# Side-chain swaps in a nanobody against a DUF2203 protein

The target was a DUF2203 domain-containing protein from Actinomycetota.

Target sequence: MGRIFTVEEARALMPALLERADEFVSLRGDLAELVRDLREHGVSESGGLPEAKAFEARLDEILGWFEAHGIEIKGVAPLLVDFPSVLDGVSVRLCWLEGDRDLAWYHREDLGFAGRRPLRRA

Starting nanobody, numbered sequentially rather than by an antibody scheme: QVQLVETGGGLVQPGGSLRLSCTASGFNFRFYSLTWYRQAPGKQRELVAVIFPFDGTTNYTDSVRGRFTISRDNTKNMVYLQMNSLKPEDTAVYYCNVFHRDSWGQGTQVTVSS

Predicted complex (target, then binder):
């Protein structure tokens, strides 16, 4: 039902994806530290619950970018996203995991991350 | 679309307990902080408790700390509020929500009276 990507289309989005993923990871860490400090000490240099709410709102906006482009979010700690695609007539997911430098992996739609295989270079 | 439906409210005597439940749908529940808010008659809605994703860290408003416990079940898309040692000042409509969201459901009425 959603968008189907060619490998070229998915790779074209990688610069934008990596930028957003970097921001997501940074904010996720900031939120985690803020929340822990509030629980353990009652205060944080980064602020209180209003600041935590703002961090989460920004994280949600970033996830919205993935969704708006038809990219499936499979996890957020670590960040794991899939581009729905078709390779050789088979429904697959072109997948990107936090820390990947490019889009280099896929798995069949009916398998999860455990079925992950390398994409061929162009 | 996001839907959160609260249940479990009722009438209880001071010192009593209630457990509120919230069923969530229409979003990736496990990715977000879940909250309980309350609104007493004539007052502004206030945050009561939040449970953050991932490690389940919680935070509470001072007036309920030690008495209320928020929890979540990511497999059932449920969030709970266990309320112990209830006081008349806990009387309010209770709402669950995603932490950053500001659209509200019907809530569930909790009345604590002798």
């Amino acid at each position: 039902m959603g968008r189907i990507f060619t490998v070229e289309e998915a790779r074209a989005l990688m610069p934008a994806l990596l930028e957003r993923a970097d921001e997501f990871v940074s904010l996720r860490g900031d939120l985690a530290e803020l929340v822990r400090d509030l629980r353990e000490h009652g205060v944080s240099e980064s602020g209180g619950l209003p600041e935590a709410k703002a961090f989460e709102a920004r994280l949600d906006e970033i996830l919205g970018w993935f969704e708006a482009h038809g990219i499936e979010i499979k996890g957020v700690a670590p960040l794991l996203v899939d581009f729905p695609s078709v390779l050789d007539g088979v429904s697959v997911r072109l997948c990107w995991l936090e820390g990947d430098r490019d889009l280099a992996w896929y798995h069949r739609e009916d398998l999860g991350f455990a079925g992950r295989r390398p994409l061929r270079r162009a | 679309q996001v839907q959160l439906v609260e249940t479990g409210g009722g009438l209880v005597q001071p010192g009593g307990s209630l457990r509120l439940s919230c069923t969530a749908s229409g979003f990736n529940f496990r990715f977000y902080s879940l909250t309980w808010y309350r609104q007493a008659p004539g007052k502004q809605r206030e945050l009561v408790a939040v449970i953050f994703p991932f490690d389940g860290t919680t935070n509470y408003t001072d007036s309920v700390r030690g008495r209320f416990t928020i929890s979540r079940d990511n497999t059932k898309n449920m969030v709970y509020l266990q309320m112990n040692s209830l006081k008349p000042e806990d009387t309010a409509v209770y709402y669950c929500n995603v932490f950053h969201r500001d659209s509200w459901g019907q809530g569930t009425q909790v009345t604590v009276s002798s």

All structures and binding effects here were predicted rather than measured, so experiments might tell a different story.

## 1. F52I

Swapping F52 in the binder's CDR2 for isoleucine made the mutant rank far worse than the starting sequence. The phenyl ring had rested against target V35 and A52, and without it the model found no reliable placement for the nanobody. A shorter, β-branched side chain probably fitted that patch poorly despite being hydrophobic.

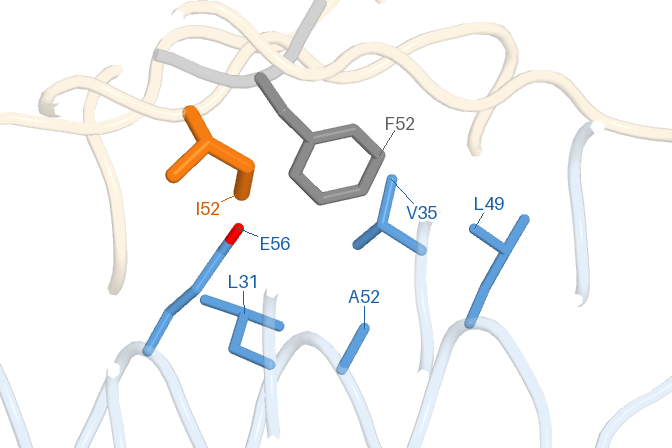
F52I near target V35, L49 and A52, with the old side chain in gray, the new one in orange and target residues in blue. Only one of the repeated predictions is pictured each time, with dashes for its possible hydrogen bonds; the text counts only contacts that most of the models share.

## 2. S33F, P53I, D55W

Together, S33F, P53I and D55W were predicted to impair binding severely. Binder S33 had hydrogen-bonded to target E56, P53 had grazed that same glutamate, and D55 had formed a salt bridge with target R36. Replacing polar partners with bulky rings was a plausible cause, though no single swap could be blamed.

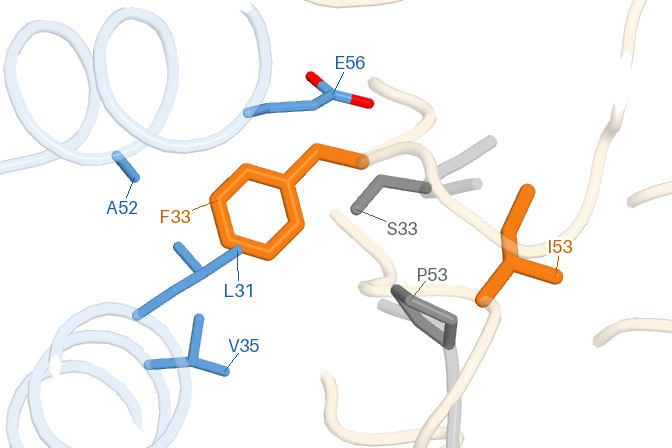
S33F and P53I with target L31, V35, A52 and E56.

## 3. Y32Q

With Y32Q in CDR1, the modelled interface deteriorated sharply. The tyrosine had both lain against target D60 and hydrogen-bonded to it, whereas the mutant had no convincing bound position. Glutamine can also donate hydrogen bonds, so reach and geometry may have mattered more than simply having a donor.

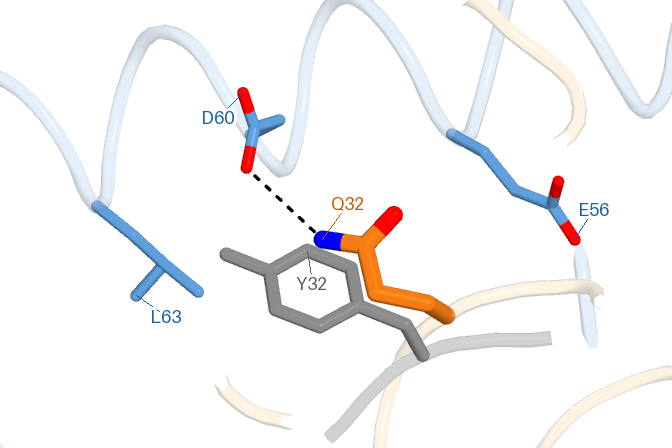
Y32Q beside target E56, D60 and L63.

## 4. Y32H, S33K, H100E

The mutant carrying Y32H, S33K and H100E was far less likely to bind, by the model. All three original residues had hydrogen-bonded to acidic target side chains: Y32 and H100 to D60, and S33 to E56. A glutamate facing those acids could have been repelled, but its effect was not separable from the other swaps.

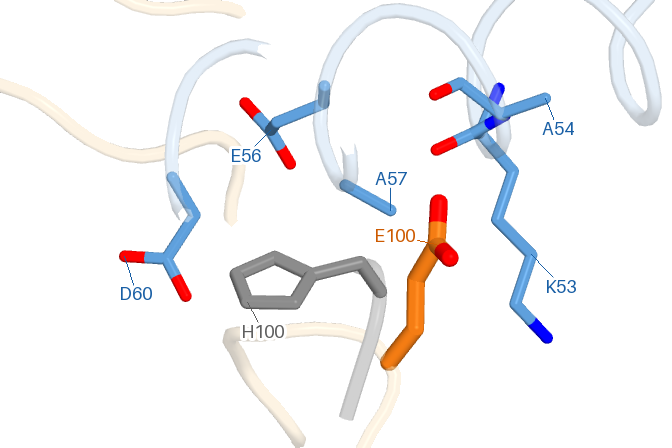
H100E laid onto the parent pose, among target K53, E56, A57 and D60.

## 5. F52L, P53G, T57M

Combining F52L, P53G and T57M in CDR2 gave a mutant that ranked much worse. Binder F52 and T57 had covered target V35, A52 and R39 between them, and no dependable complex emerged after the swaps. Altered packing or a floppier loop, with glycine replacing proline, could have been responsible.

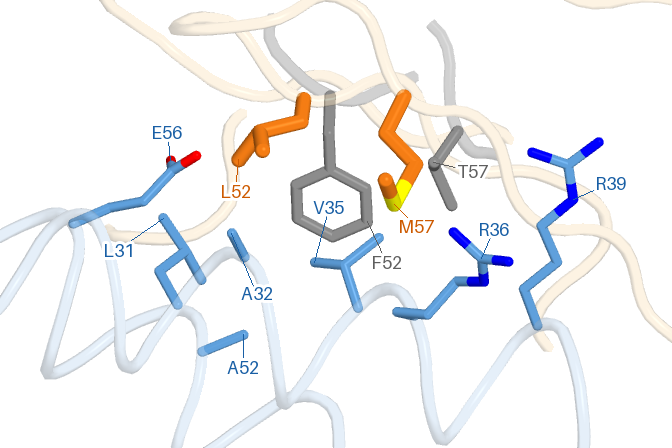
F52L and T57M near target V35, R36, R39 and A52.

## 6. F31W

The CDR1 swap F31W was predicted to improve binding, and this mutant became the parent sequence. Phenylalanine had touched target I73, G75 and V76, and tryptophan kept I73 and V76. Elsewhere, binder R30 lost its hydrogen bond to the backbone of target K74, and binder F54 lost contact with target R28.

The larger indole may have covered the hydrophobic side chains more fully, but the contacts alone did not explain the gain.

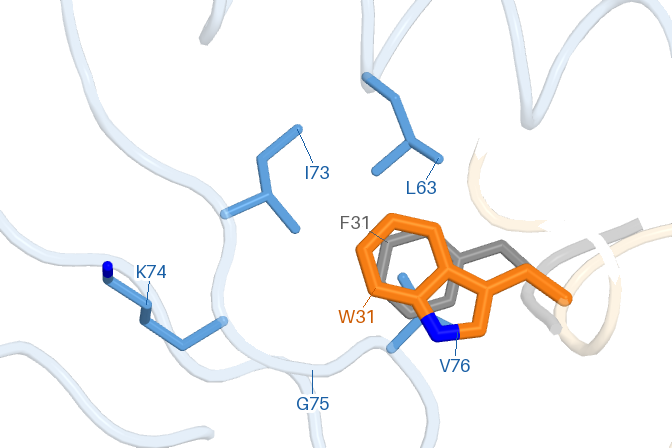
F31W with target L63, I73, K74, G75 and V76.

## 7. D102V

Adding D102V to the F31W parent sequence made the modelled interface deteriorate badly. This CDR3 aspartate had formed a salt bridge with target K53, and with valine the nanobody could not be placed with confidence. Valine offers a lysine neither a countercharge nor a side-chain acceptor, which suggested that the pairing mattered in this pose.

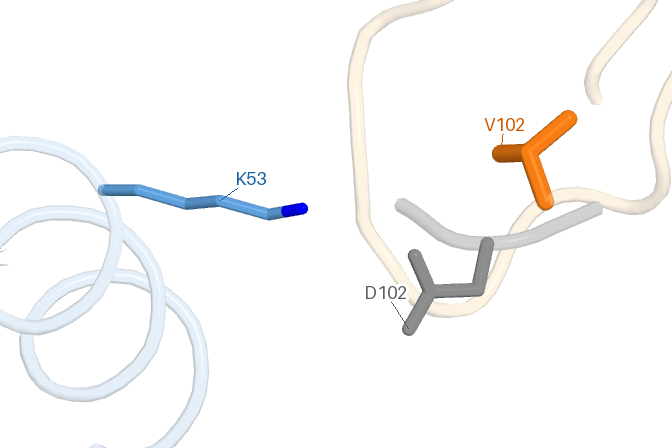
D102V superimposed on the parent pose beside target K53.

## 8. S33R

S33R left the nanobody much less likely to bind, by the model. Serine had engaged target E56 through both its backbone and its hydroxyl, and no credible arrangement survived the swap. Arginine complements glutamate in charge, but it was probably too large for such a close approach.

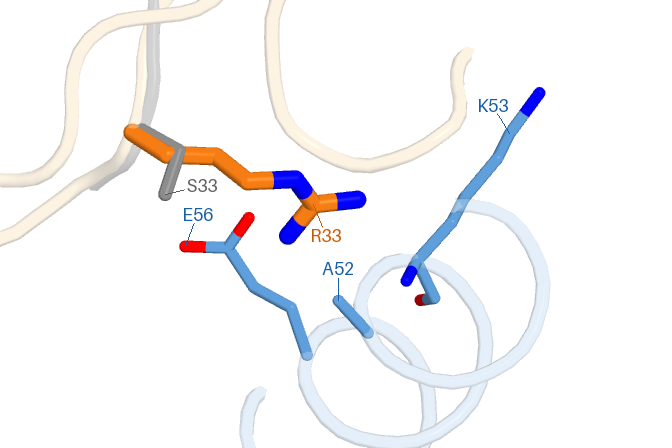
S33R laid onto the parent pose near target A52, K53 and E56.

## 9. F99W

The F99W mutant ranked far worse than the parent sequence. Binder F99, in CDR3, had nestled against target L49, A52 and K53, while the tryptophan version had no well-defined docking position. This helical surface may have had room for a phenyl ring and little more.

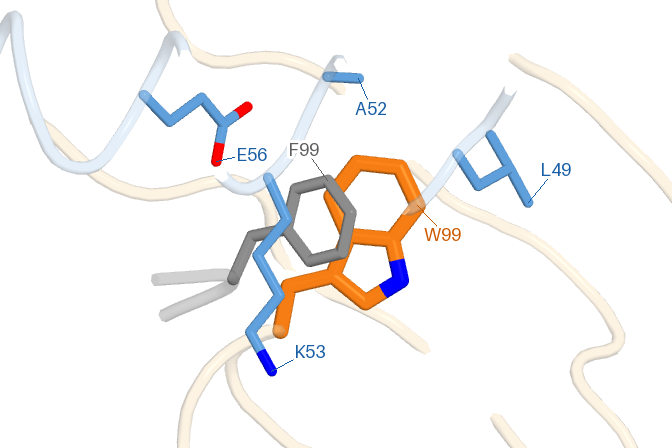
F99W facing target L49, A52, K53 and E56.

## 10. N28T, F54I, T57I

The swaps N28T, F54I and T57I were jointly predicted to impair binding greatly. Binder N28 had no stable partner, whereas F54 had leaned on target A77, and T57 on target V35 and R39. That made the isoleucines the likelier culprits, although neither was tested alone.

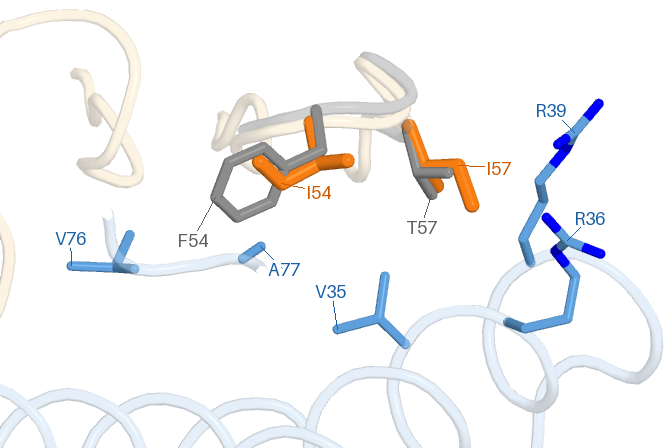
F54I and T57I overlaid on the parent pose, with target V35, R39, V76 and A77.

## 11. F99Y

The modelled interface deteriorated steeply with F99Y. Tyrosine added only a hydroxyl to the ring that had met target L49, A52 and K53, yet the model no longer settled on a complex. Taken with F99W, this pointed to a snug site that tolerated little extra bulk or polarity.

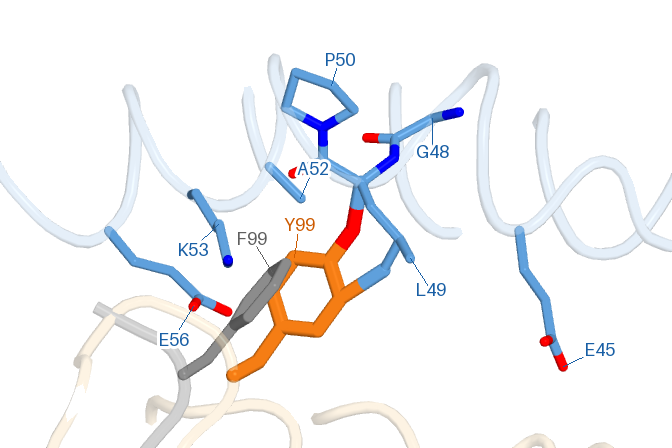
F99Y among target G48, L49, P50, A52 and K53.

## 12. N28T

On its own, N28T ranked about the same as the parent sequence and was not kept. Neither asparagine nor threonine made a lasting contact with the target. This supported the idea that the CDR2 swaps had caused the drop in mutant 10.

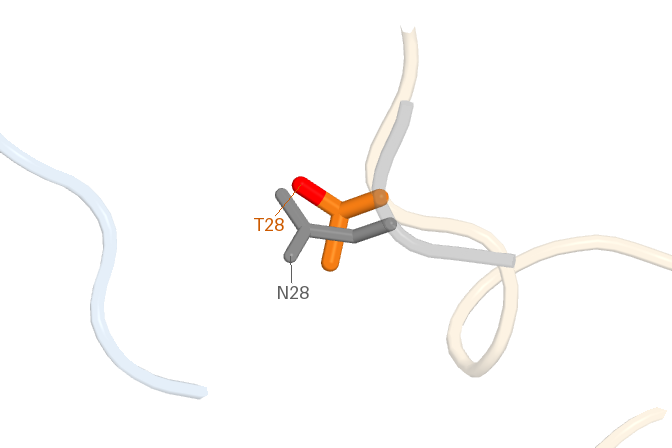
N28T, with no target residue close enough to be drawn.

## 13. H100K

By the model, H100K made binding far less likely. The CDR3 histidine had sat against target E56, A57 and D60 and hydrogen-bonded to D60, but lysine yielded no trustworthy pose. A flexible, positively charged chain apparently could not replace the compact ring, even on an acidic surface.

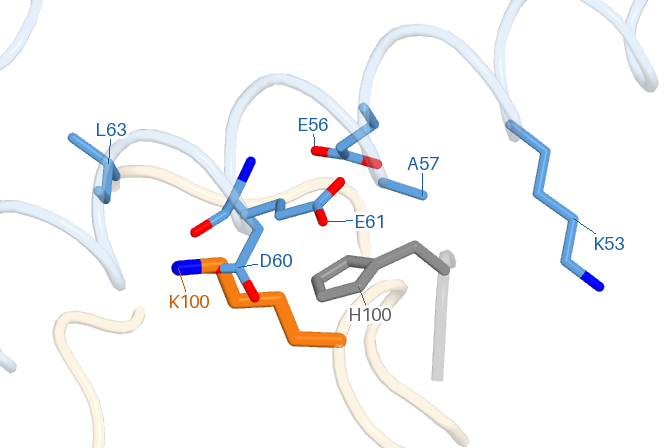
H100K placed on the parent pose near target E56, A57, D60 and E61.

## 14. S33K

S33K alone was predicted to impair binding heavily. Where serine had hydrogen-bonded to target E56, lysine left the nanobody without a clear placement. As with arginine, a favorable charge seemed unable to make up for the added length.

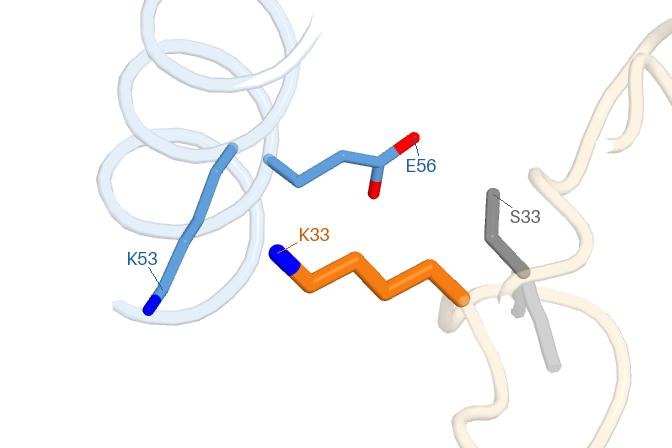
S33K next to target K53 and E56.

## 15. S33H

The S33H mutant ranked much worse than the parent sequence. Histidine could in principle donate a hydrogen bond to target E56, as serine had, but no reliable complex was predicted. Its ring may have kept the binder's backbone too far from the glutamate.

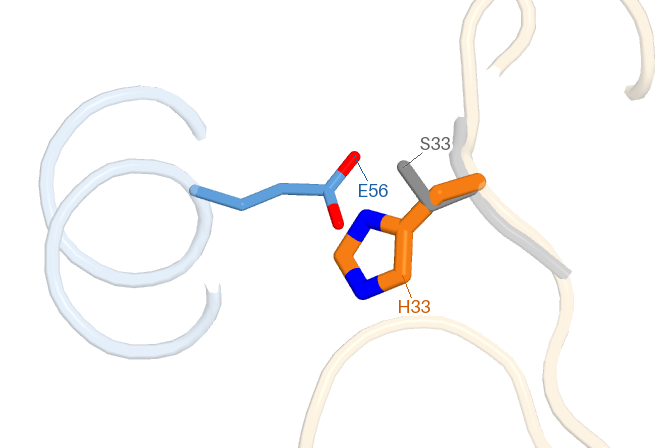
S33H laid onto the parent pose beside target E56.

## 16. S33Y, F52G, D55R

With S33Y, F52G and D55R, the modelled interface deteriorated drastically. The swaps enlarged the residue facing target E56, removed the ring resting on target V35, and put a positive charge where aspartate had paired with target R36. Any of these could have contributed.

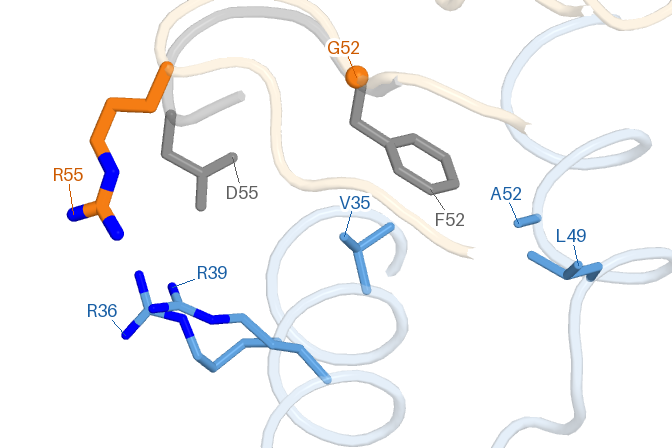
D55R and F52G overlaid on the parent pose, with target V35, R36, R39 and A52.

## 17. Y32N, F52M, F54L

The combination of Y32N, F52M and F54L ranked better and became the parent sequence, with F31W retained. The nanobody shifted on the target. Binder N32 kept the hydrogen bond to target D60 without tyrosine's packing. M52 lay against target L38 and L49 instead of V35, and L54 met target A32 instead of A77.

The shift reached unchanged residues too. Binder W31 left target I73 and V76 for R28 and A32, binder N28 picked up target L63, and binder D55 lost its salt bridge to target R36.

Other swaps at these positions had appeared in much poorer mutants, so these three may have worked by suiting a different pose together. None could be credited individually.

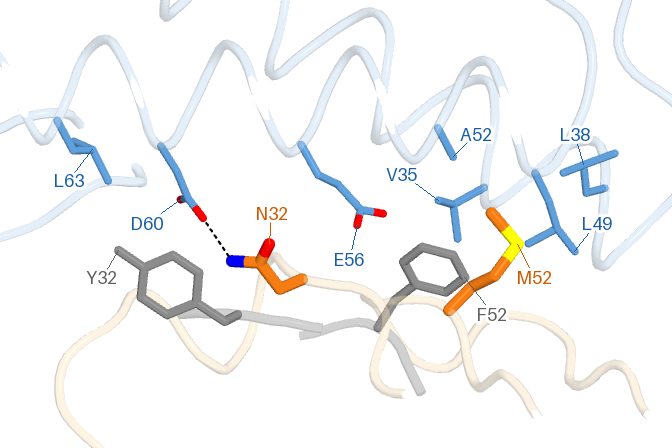
F52M and Y32N with target V35, L38, L49, D60 and L63.

## 18. M52F

Restoring phenylalanine with M52F was predicted to impair binding severely, so methionine stayed. It had reached target L38 and L49, whereas the revertant had no convincing bound position. The rigid ring that suited the earlier pose probably could not fit where the flexible thioether chain now lay.

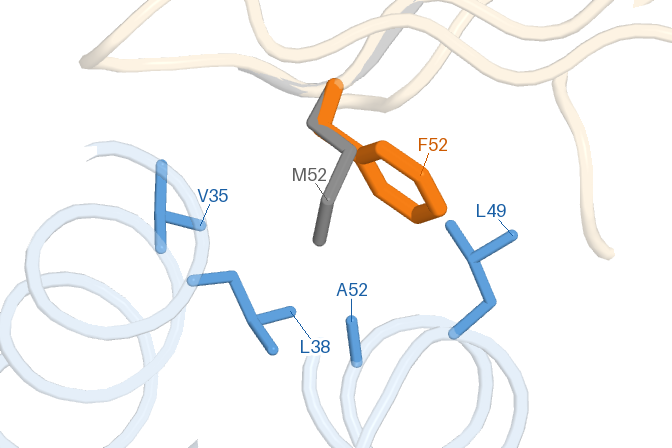
M52F superimposed on the parent pose near target V35, L38, L49 and A52.

## The best design and what the predictions favored

The best design was mutant 17, carrying F31W, Y32N, F52M and F54L. It ranked far better than the start, and its predicted interface was moderately confident.

Final sequence: QVQLVETGGGLVQPGGSLRLSCTASGFNFRWNSLTWYRQAPGKQRELVAVIMPLDGTTNYTDSVRGRFTISRDNTKNMVYLQMNSLKPEDTAVYYCNVFHRDSWGQGTQVTVSS

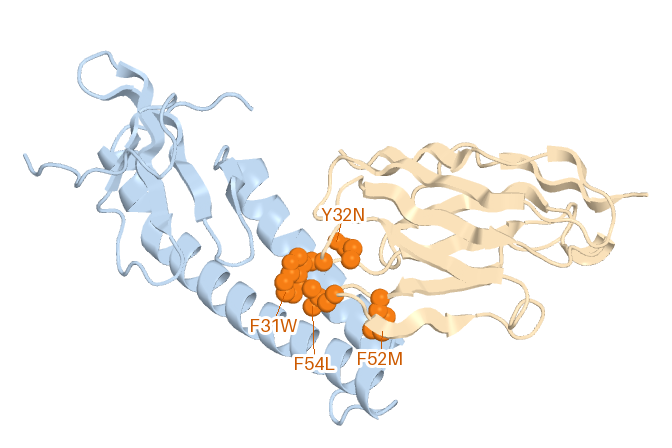
The whole final complex, with the target in pale blue, the binder in pale orange and side chains that differ from the start as orange spheres.

The predictions favored well-fitted hydrogen-bonding partners for the target's acidic helix: a small serine at binder position 33 for target E56, and histidine at 100 for target D60. Binder position 32 also bonded to D60, as tyrosine in the original pose and asparagine in the shifted one.

Around these, the model preferred hydrophobic side chains of particular shapes. Binder F99 covered target L49 and K53, M52 reached target L38 and L49, W31 met target R28 and A32, and L54 also lay on target A32. Binder P53, T57 and N59 added packing against target V35, R39 and L49, respectively. The best residue at 52 depended on its neighbors, so N32, M52 and L54 were best treated as a set.

The predictions argued against larger residues at binder position 33, lysine at 100, and tyrosine or tryptophan at 99. In the earlier pose they also disfavored glutamine at 32, isoleucine at 52, and valine in place of the aspartate at 102 that paired with target K53. On this target, charge complementarity did not appear to compensate for a poor fit.